Interviewer: The antibody Fv covers a mostly helical surface, with adjoining loops, on an RNA-binding protein from Mycobacteriaceae.

The target, possibly a single domain, is: MTDLSRRTHPASRRVIDLATGILMGLRGCSEQEAFNDLVATMHETGSGPDTLAQALIDLVTGSPATSPHHAEAIRQWGRLLPDRATYQSH

The starting design is: VH: EVQLVESGGGLVQPGGSLRLSCAASGFTSSKSIMHWVRQAPGKGLEWVAGIVLSTGNTYYADSVKGRFTISADTSKNTAYLQMNSLRAEDTAVYYCARYDLSGDLKLDYWGQGTLVTVSS VL: DIQMTQSPSSLSASVGDRVTITCRASQFVNPYLIAWYQQKPGKAPKLLIYGASTLQSGVPSRFSGSGSGTDFTLTISSLQPEDFATYYCQQSLYVLLTFGQGTKVEIK

Co-folded model of the target and the binder:
């Protein structure tokens, strides 16, 4: 049970796969390219893999952004999202 | 083209210190991790340490934590490995290698290696 | 930590033979984090395969990689004299790199 309390533990396979699929859609890229983007961002931010993947999921679903991980996701991927506030054309 | 050149290896007594350098040329991407990988005589490859160039985040193998310090000077395109409290088991060829974060995740460039011998 | 175990530790084969080297991870590893390297005596390692199955530019097409989960394979479809070398698998689980112990290939 406590093996997940290590300094950096393996991300949940499910959460990583879901985030990878989201990035495939947002970037229009291959699974490998999406996964590489996620892993590169984890290295660059120092964020845990499942934590950053969850932040991307929260960003896409519109969850409140109060943590540093959400801000990191916005910074990395935020401009890939449609601007919902300004999408109402006139 | 990226080229990596290690330097600073040599003979040192147990308990001594040595500083390795890895000079990169043709290297312009801040989206890289510089790694040190060592190989003891007749043995396999062992990862030692890594530094994310854009953030300065550092990572170490358990065998060297507290004794080795990795650093980088991006203005000189150079990574360093400060090795303190050296032991006989640290005897190895030390390679630097580049891990590309801007696209594919791979160690695509390696230096020629520099020999460190720790001997009484 | 993930341990990578290669098999066999050495082999001898004739020119033209199909050679298979296996690597087993101690736990699940996403195949995009798996790479294979060739190292000739006195030289630095050279990347052959990344992402478990993607051939690095400039590497001959007789090299291929496969696998998922815990079991990964490097195949040389028709061994050539210049393929005498030691081969290493490697995983890059996020912040840590781990290499297999190596497989020495001798040409007879």
């Amino acid at each position: 049970m406590t093996d997940l309390s290590r300094r950096t533990h393996p991300a949940s396979r499910r959460v990583i796969d879901l985030a990878t699929g989201i990035l495939m859609g947002l970037r229009g890229c291959s699974e490998q390219e999406a996964f590489n983007d996620l892993v590169a961002t984890m290295h660059e931010t120092g964020s845990g893999p499942d934590t950053l993947a969850q932040a991307l999921i929260d960003l896409v679903t519109g969850s409140p952004a109060t943590s540093p991980h959400h801000a990191e996701a916005i910074r990395q991927w935020g401009r890939l999202l449609p601007d919902r506030a300004t999408y109402q054309s006139h | 083209e990226v080229q990596l050149v290690e330097s600073g290896g040599g003979l040192v007594q147990p308990g001594g210190s040595l500083r390795l350098s890895c000079a990169a040329s043709g290297f312009t991407s801040s989206k890289s991790i510089m790694h040190w990988v060592r190989q003891a005589p007749g043995k396999g490859l062992e990862w030692v340490a890594g530094i994310v160039l854009s953030t300065g985040n550092t990572y170490y193998a358990d065998s060297v934590k507290g004794r080795f310090t990795i650093s980088a000077d991006t203005s000189k395109n150079t990574a360093y490995l400060q090795m303190n409290s050296l032991r006989a088991e640290d005897t190895a060829v030390y390679y630097c290698a580049r891990y590309d974060l801007s696209g594919d995740l791979k160690l695509d460039y390696w230096g020629q290696g520099t020999l460190v011998t720790v001997s009484s | 930590d993930i341990q990578m175990t290669q098999s066999p530790s050495s082999l001898s084969a004739s020119v033209g033979d199909r050679v298979t080297i296996t690597c087993r991870a101690s736990q699940f590893v996403n195949p995009y984090l798996i790479a294979w390297y060739q190292q000739k005596p006195g030289k630095a390692p050279k990347l052959l395969i990344y992402g478990a199955s993607t051939l690095q530019s400039g590497v001959p097409s007789r090299f291929s990689g496969s696998g998922s989960g815990t079991d990964f394979t490097l195949t040389i479809s028709s061994l050539q004299p210049e393929d005498f070398a030691t081969y290493y698998c490697q995983q890059s689980l996020y912040v840590l790199l781990t290499f297999g112990q190596g497989t020495k290939v001798e040409i007879k």

How do they meet?

Designer: I label binder residues HC or LC, for heavy or light chain, and number each chain sequentially; target residues carry no chain label. The HC loops gather around target H43 and E44, while the first LC loop covers F35. All structures and outcomes here come from computation, not from experiment.

Interviewer: What does LC Y94K, in CDR-L3, do?

Designer: Predicted binding is unchanged, so the parent stays. Tyrosine rests against P49 and hydrogen-bonds to H43 through its backbone, whereas lysine only grazes M42 and H43. Those tyrosine contacts seem dispensable.

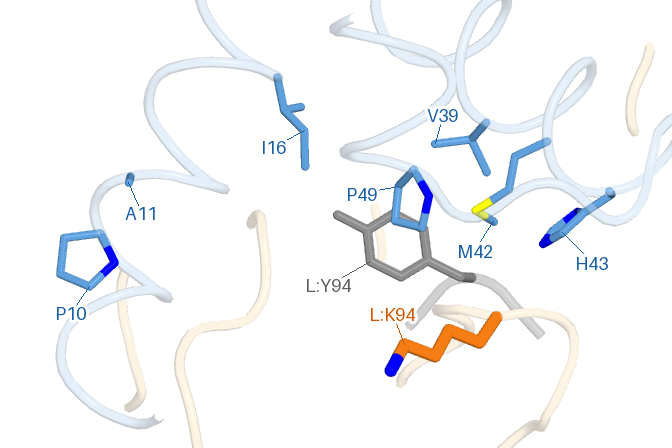
LC Y94K is shown near M42, H43 and P49, with the old side chain gray, the new orange and target residues blue. Throughout, dashed lines are the polar contacts of just the one model drawn; the text counts only contacts that most of the models share.

Interviewer: And LC Y32I, in CDR-L1?

Designer: Predicted binding is reduced. Tyrosine lies against E31, Q32 and F35 and hydrogen-bonds to E31, while the variant cannot be placed reliably. A small branched side chain probably cannot replace that broad ring.

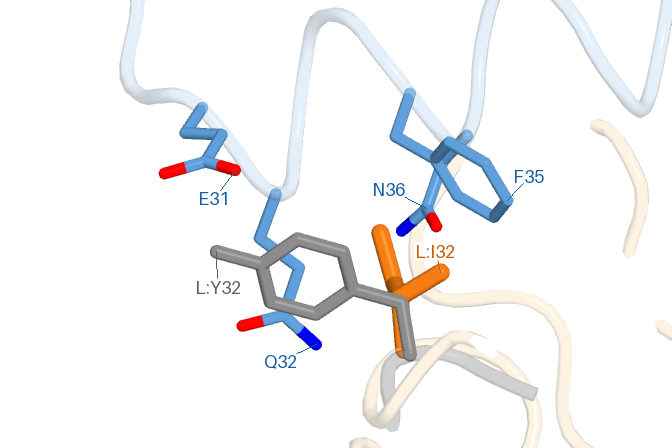
LC Y32I is overlaid on the parent's pose beside E31, Q32 and F35.

Interviewer: What about HC K31R in CDR-H1, with HC Y99S and HC L101Y in CDR-H3?

Designer: That variant is inferior by the score. In the parent, HC K31 forms a salt bridge with E44, HC L101 touches A40 and H43, and HC Y99 has no stable contact. The new pose is uncertain, and no single mutation can be blamed.

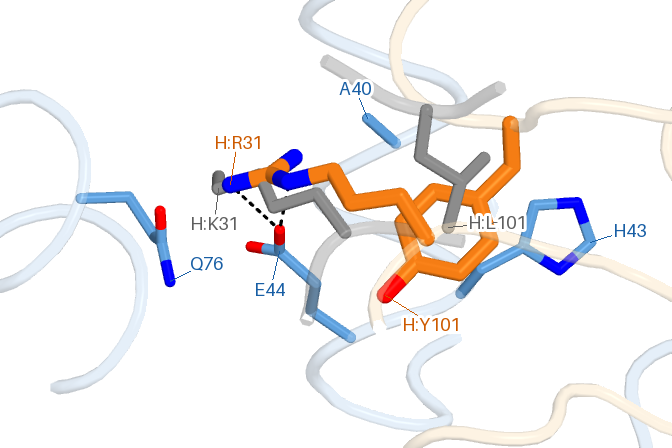
HC L101Y and HC K31R appear with A40, H43 and E44.

Interviewer: How does LC L93F, in CDR-L3, fare?

Designer: Predicted binding is improved, and this becomes the parent. Neither leucine nor phenylalanine consistently touches the target here, so the contacts do not explain the gain.

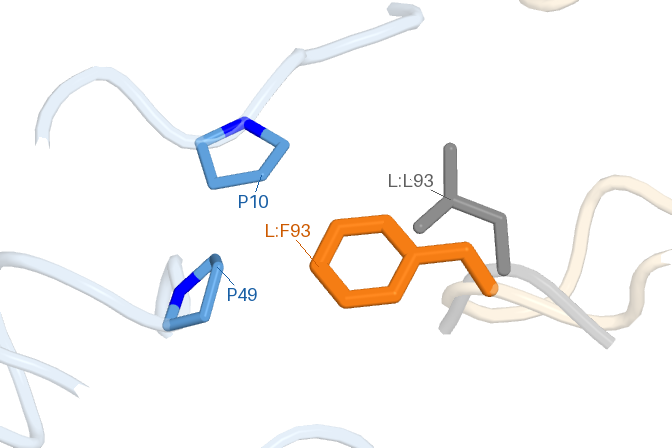
LC L93F is shown with P10 and P49.

Interviewer: Suppose we combine HC I33N, HC D104I and LC S92N?

Designer: Predicted binding is greatly reduced, with no dependable pose. Beforehand, HC I33 leans on H43, HC D104 brushes Q32 and N36, and LC S92 lacks a steady partner. The three effects cannot be separated.

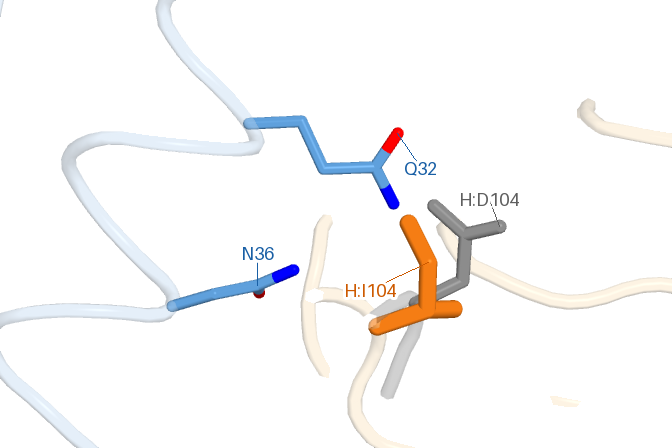
HC D104I appears beside Q32 and N36.

Interviewer: What happens with LC Y32W?

Designer: It is level by the score and is not kept. Tryptophan covers E31, Q32 and F35 as tyrosine does. Given the isoleucine result, this patch appears to prefer an aromatic ring.

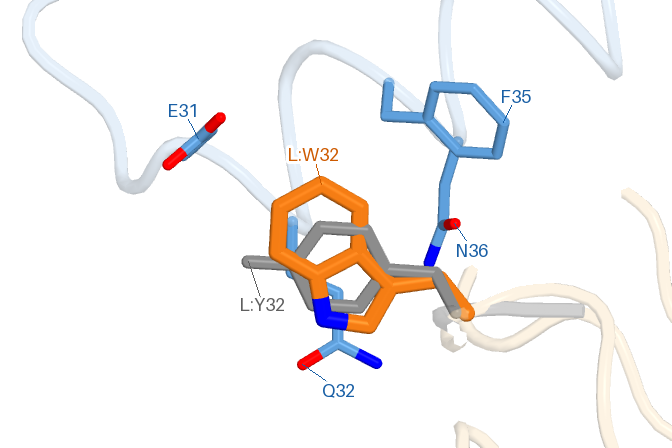
LC Y32W is drawn with E31, Q32 and F35.

Interviewer: And HC Y99L?

Designer: It is inferior by the score, and its placement is uncertain. The tyrosine has no steady target contact, so contacts offer no explanation; it might support the shape of CDR-H3.

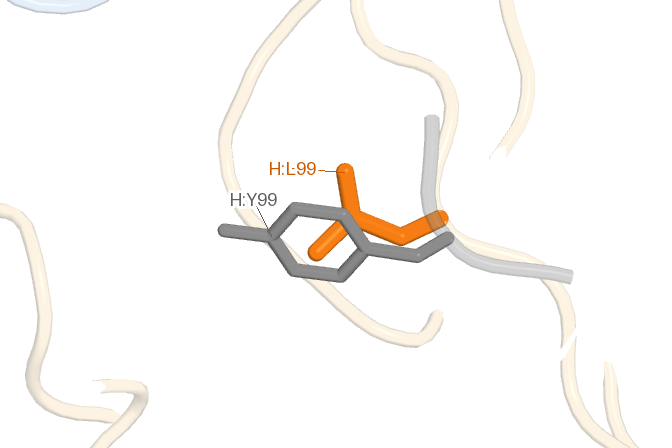
HC Y99L is shown with no target residue close enough to draw.

Interviewer: What about HC G103N, in the same loop?

Designer: Predicted binding is reduced. The glycine backbone hydrogen-bonds to N36, and the variant finds no convincing pose. The loop may need glycine's flexibility or small size there.

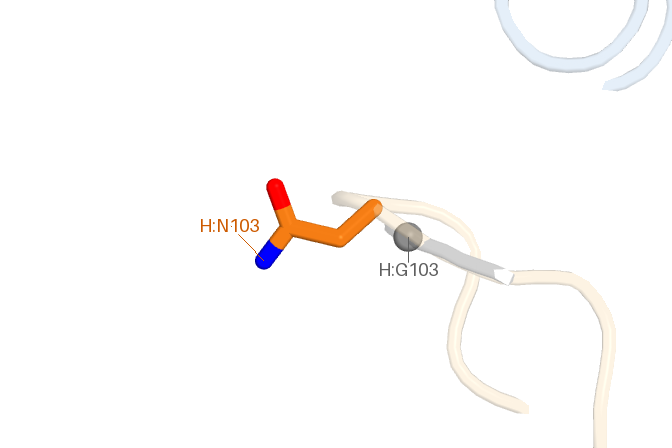
HC G103N appears with no target residue in drawing range.

Interviewer: How do HC I33N, LC N30H and LC Y32W, in each chain's first CDR, do together?

Designer: The variant is superior by the score, and all three carry forward. HC N33 hydrogen-bonds to H43, which isoleucine only touched, while LC H30 and LC W32 keep their predecessors' contacts. The pose shifts: LC Y94 leaves M42, HC N57 bonds to the backbone of E44, and HC Y59 to that of H43 and G46. This polar network may explain the gain, though no mutation earns sole credit.

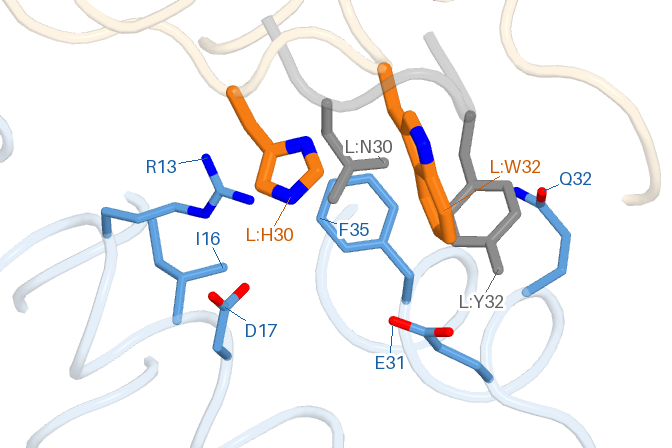
LC Y32W and LC N30H are shown near E31, Q32 and F35.

Interviewer: What does HC V52A do in CDR-H2?

Designer: Predicted binding is improved, making it the new parent. Valine touches H43 and E44, alanine only E44. HC N33 switches its hydrogen bond to the H43 backbone, HC T55 bonds to the E44 backbone, and HC L101 reaches E44, although contacts with F35 and S12 are lost elsewhere. Less bulk probably lets the neighbors settle closer.

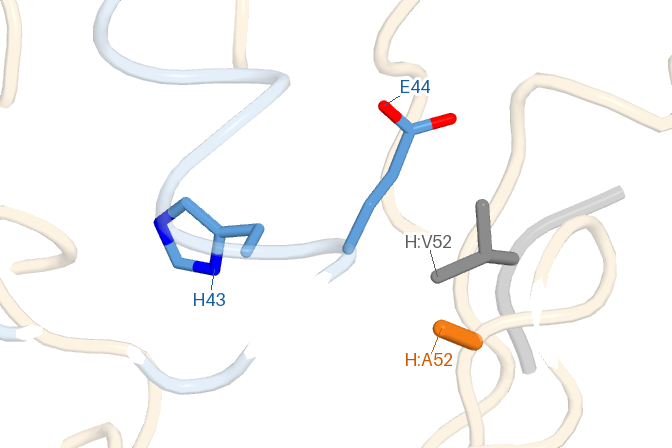
HC V52A is drawn beside H43 and E44.

Interviewer: And HC Y99E with LC F93L and LC Y94N?

Designer: It is far inferior by the score, with no reliable pose. In this parent, HC Y99 meets H43, LC F93 meets I16 and P49, and LC Y94 also meets P49. Removing three rings plausibly strips away too much packing.

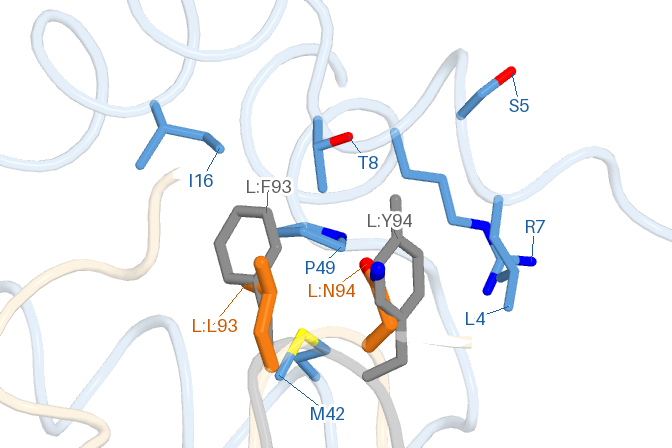
LC Y94N and LC F93L appear with I16, M42 and P49.

Interviewer: What about LC W32F, LC L33I and LC Y94F?

Designer: Predicted binding is reduced. LC F32 still covers E31, Q32 and F35, and LC I33 still touches F35 and V39. LC F94 keeps P49 and adds M42, G46 through G48, and a backbone bond to H43. These broader contacts do not account for the decline.

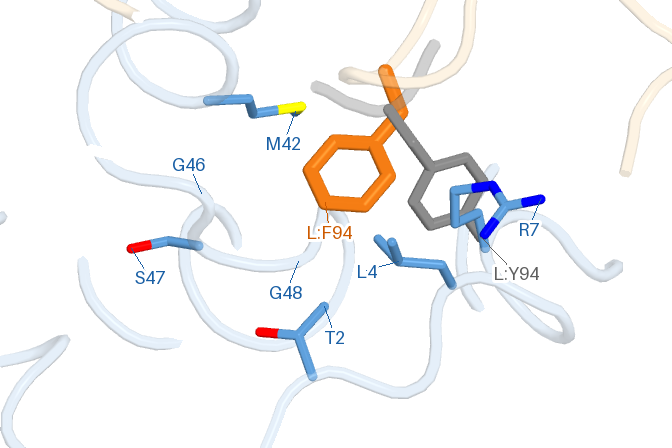
LC Y94F is shown with M42, G46, S47 and G48.

Interviewer: How does LC S92N, in CDR-L3, fare alone?

Designer: It is inferior by the score. Both residues hydrogen-bond to H43 through their backbone, so the cause is unclear; the larger asparagine may fit the loop less well.

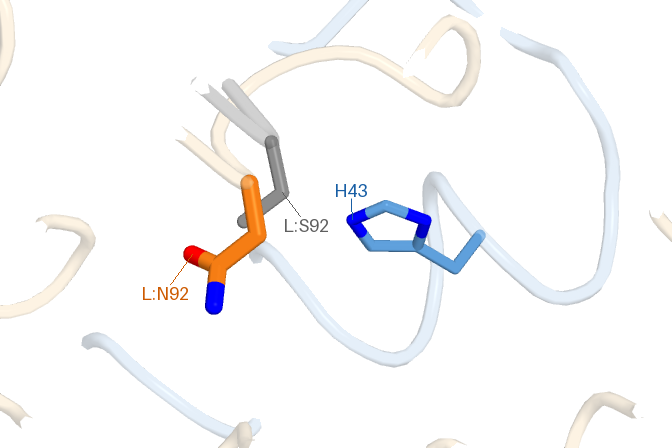
LC S92N appears beside H43.

Interviewer: What comes of HC Y99L, HC D104I and LC L33A together?

Designer: Predicted binding is improved, and this becomes the parent. HC L99 retains the contact with H43, HC I104 reaches Q32 where aspartate had no steady partner, and LC A33 gives up V39 and only skims F35. The pose shifts, bringing HC L105 onto H43, LC F93 onto A11 and HC N57 into a bond with the T45 backbone, while HC G103 loses its bond to N36. HC Y99L was unfavorable alone in an earlier parent, so context seems to matter.

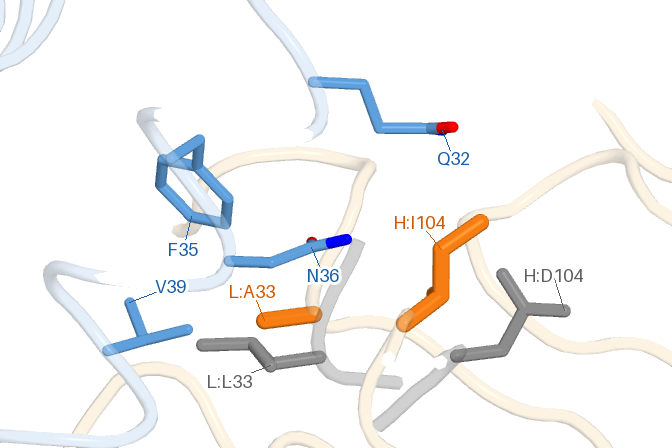
LC L33A and HC D104I are drawn with Q32, F35, N36 and V39.

Interviewer: And LC L96F, in CDR-L3?

Designer: Predicted binding is unchanged, so leucine stays. Phenylalanine lies against R7 and T8, whereas leucine hardly reaches R7. Extra contact there apparently adds little.

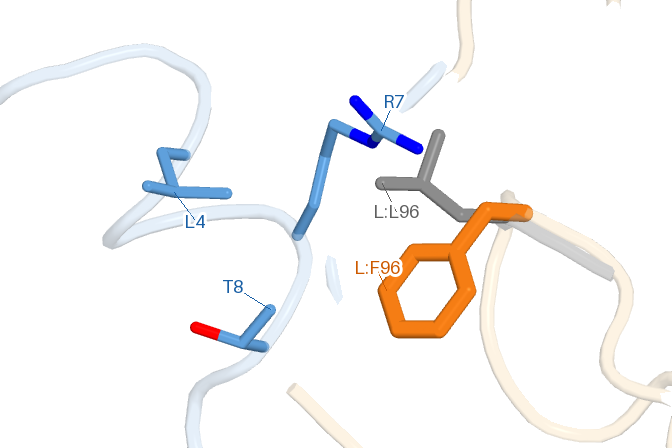
LC L96F is shown near L4, R7 and T8.

Interviewer: What about HC Y59Q, in CDR-H2?

Designer: It roughly ties by the score and is not adopted. Glutamine loses tyrosine's hydrogen bonds to the H43 and G46 backbone and merely brushes G46, suggesting those bonds are not essential.

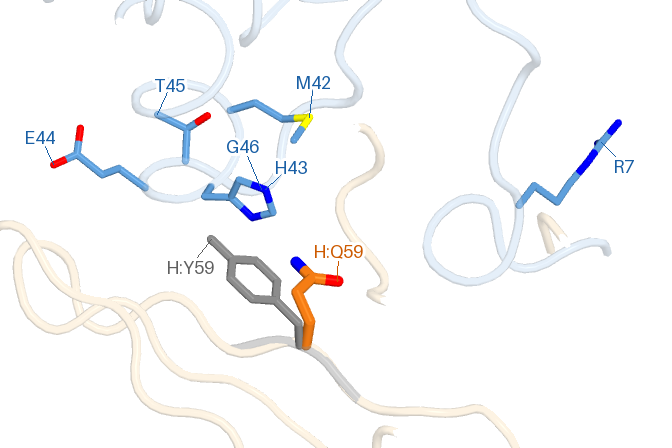
HC Y59Q appears with the target stretch from M42 to G46.

Interviewer: What does LC Y94K do in this parent?

Designer: Predicted binding is again unchanged, and tyrosine stays. Lysine keeps P49 but loses T8 and A11, including a bond to the A11 backbone. The position seems tolerant of lysine in both settings.

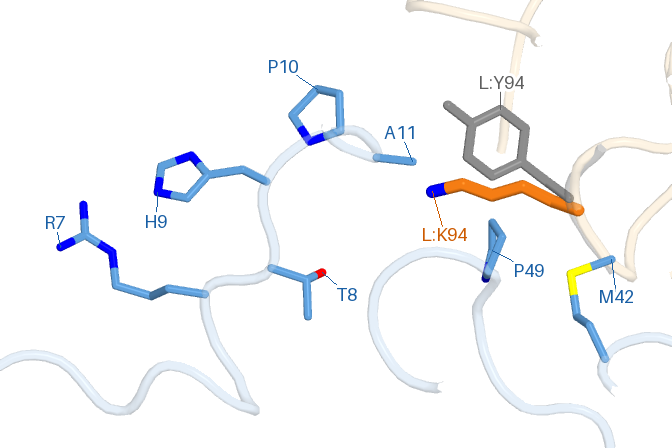
LC Y94K is drawn with T8, A11 and P49.

Interviewer: Which design is best overall?

Designer: The current parent, which is far superior to the start by the score and has a confidently predicted interface. It carries HC I33N, V52A, Y99L and D104I, plus LC N30H, Y32W, L33A and L93F.

Its sequence is: VH: EVQLVESGGGLVQPGGSLRLSCAASGFTSSKSNMHWVRQAPGKGLEWVAGIALSTGNTYYADSVKGRFTISADTSKNTAYLQMNSLRAEDTAVYYCARLDLSGILKLDYWGQGTLVTVSS VL: DIQMTQSPSSLSASVGDRVTITCRASQFVHPWAIAWYQQKPGKAPKLLIYGASTLQSGVPSRFSGSGSGTDFTLTISSLQPEDFATYYCQQSFYVLLTFGQGTKVEIK

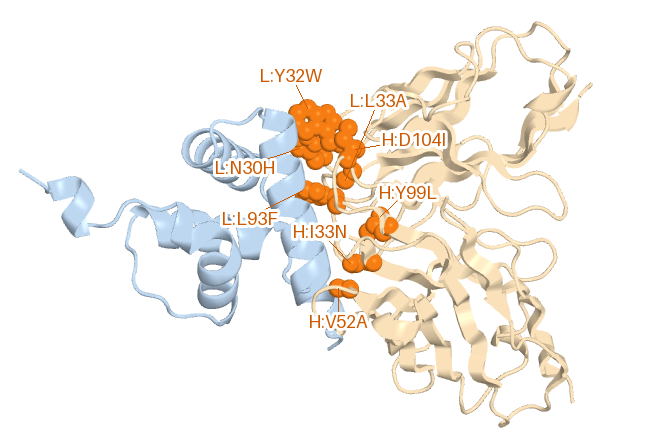
The whole complex shows the target in pale blue, the binder in pale orange and the mutated side chains as orange spheres.

Interviewer: So what does this target want from a binder?

Designer: The predictions favor polar groups along the target backbone from H43 to G46, supplied by HC N33, T55 and N57, with a small residue at HC 52. HC K31 pairs its positive charge with E44, and leucines at HC 99, 101 and 105 surround H43. They also favor aromatics: tyrosine or tryptophan at LC 32 over E31, Q32 and F35, and phenylalanine at LC 93 against the hydrophobic patch of A11, I16, F35, V39 and P49.

They disfavor isoleucine at LC 32, asparagine at HC 103 or LC 92, and losing the rings at HC 99, LC 93 and LC 94 together. Added contact alone does not ensure better predicted binding, and a mutation disfavored in one setting can belong to a favored combination in another.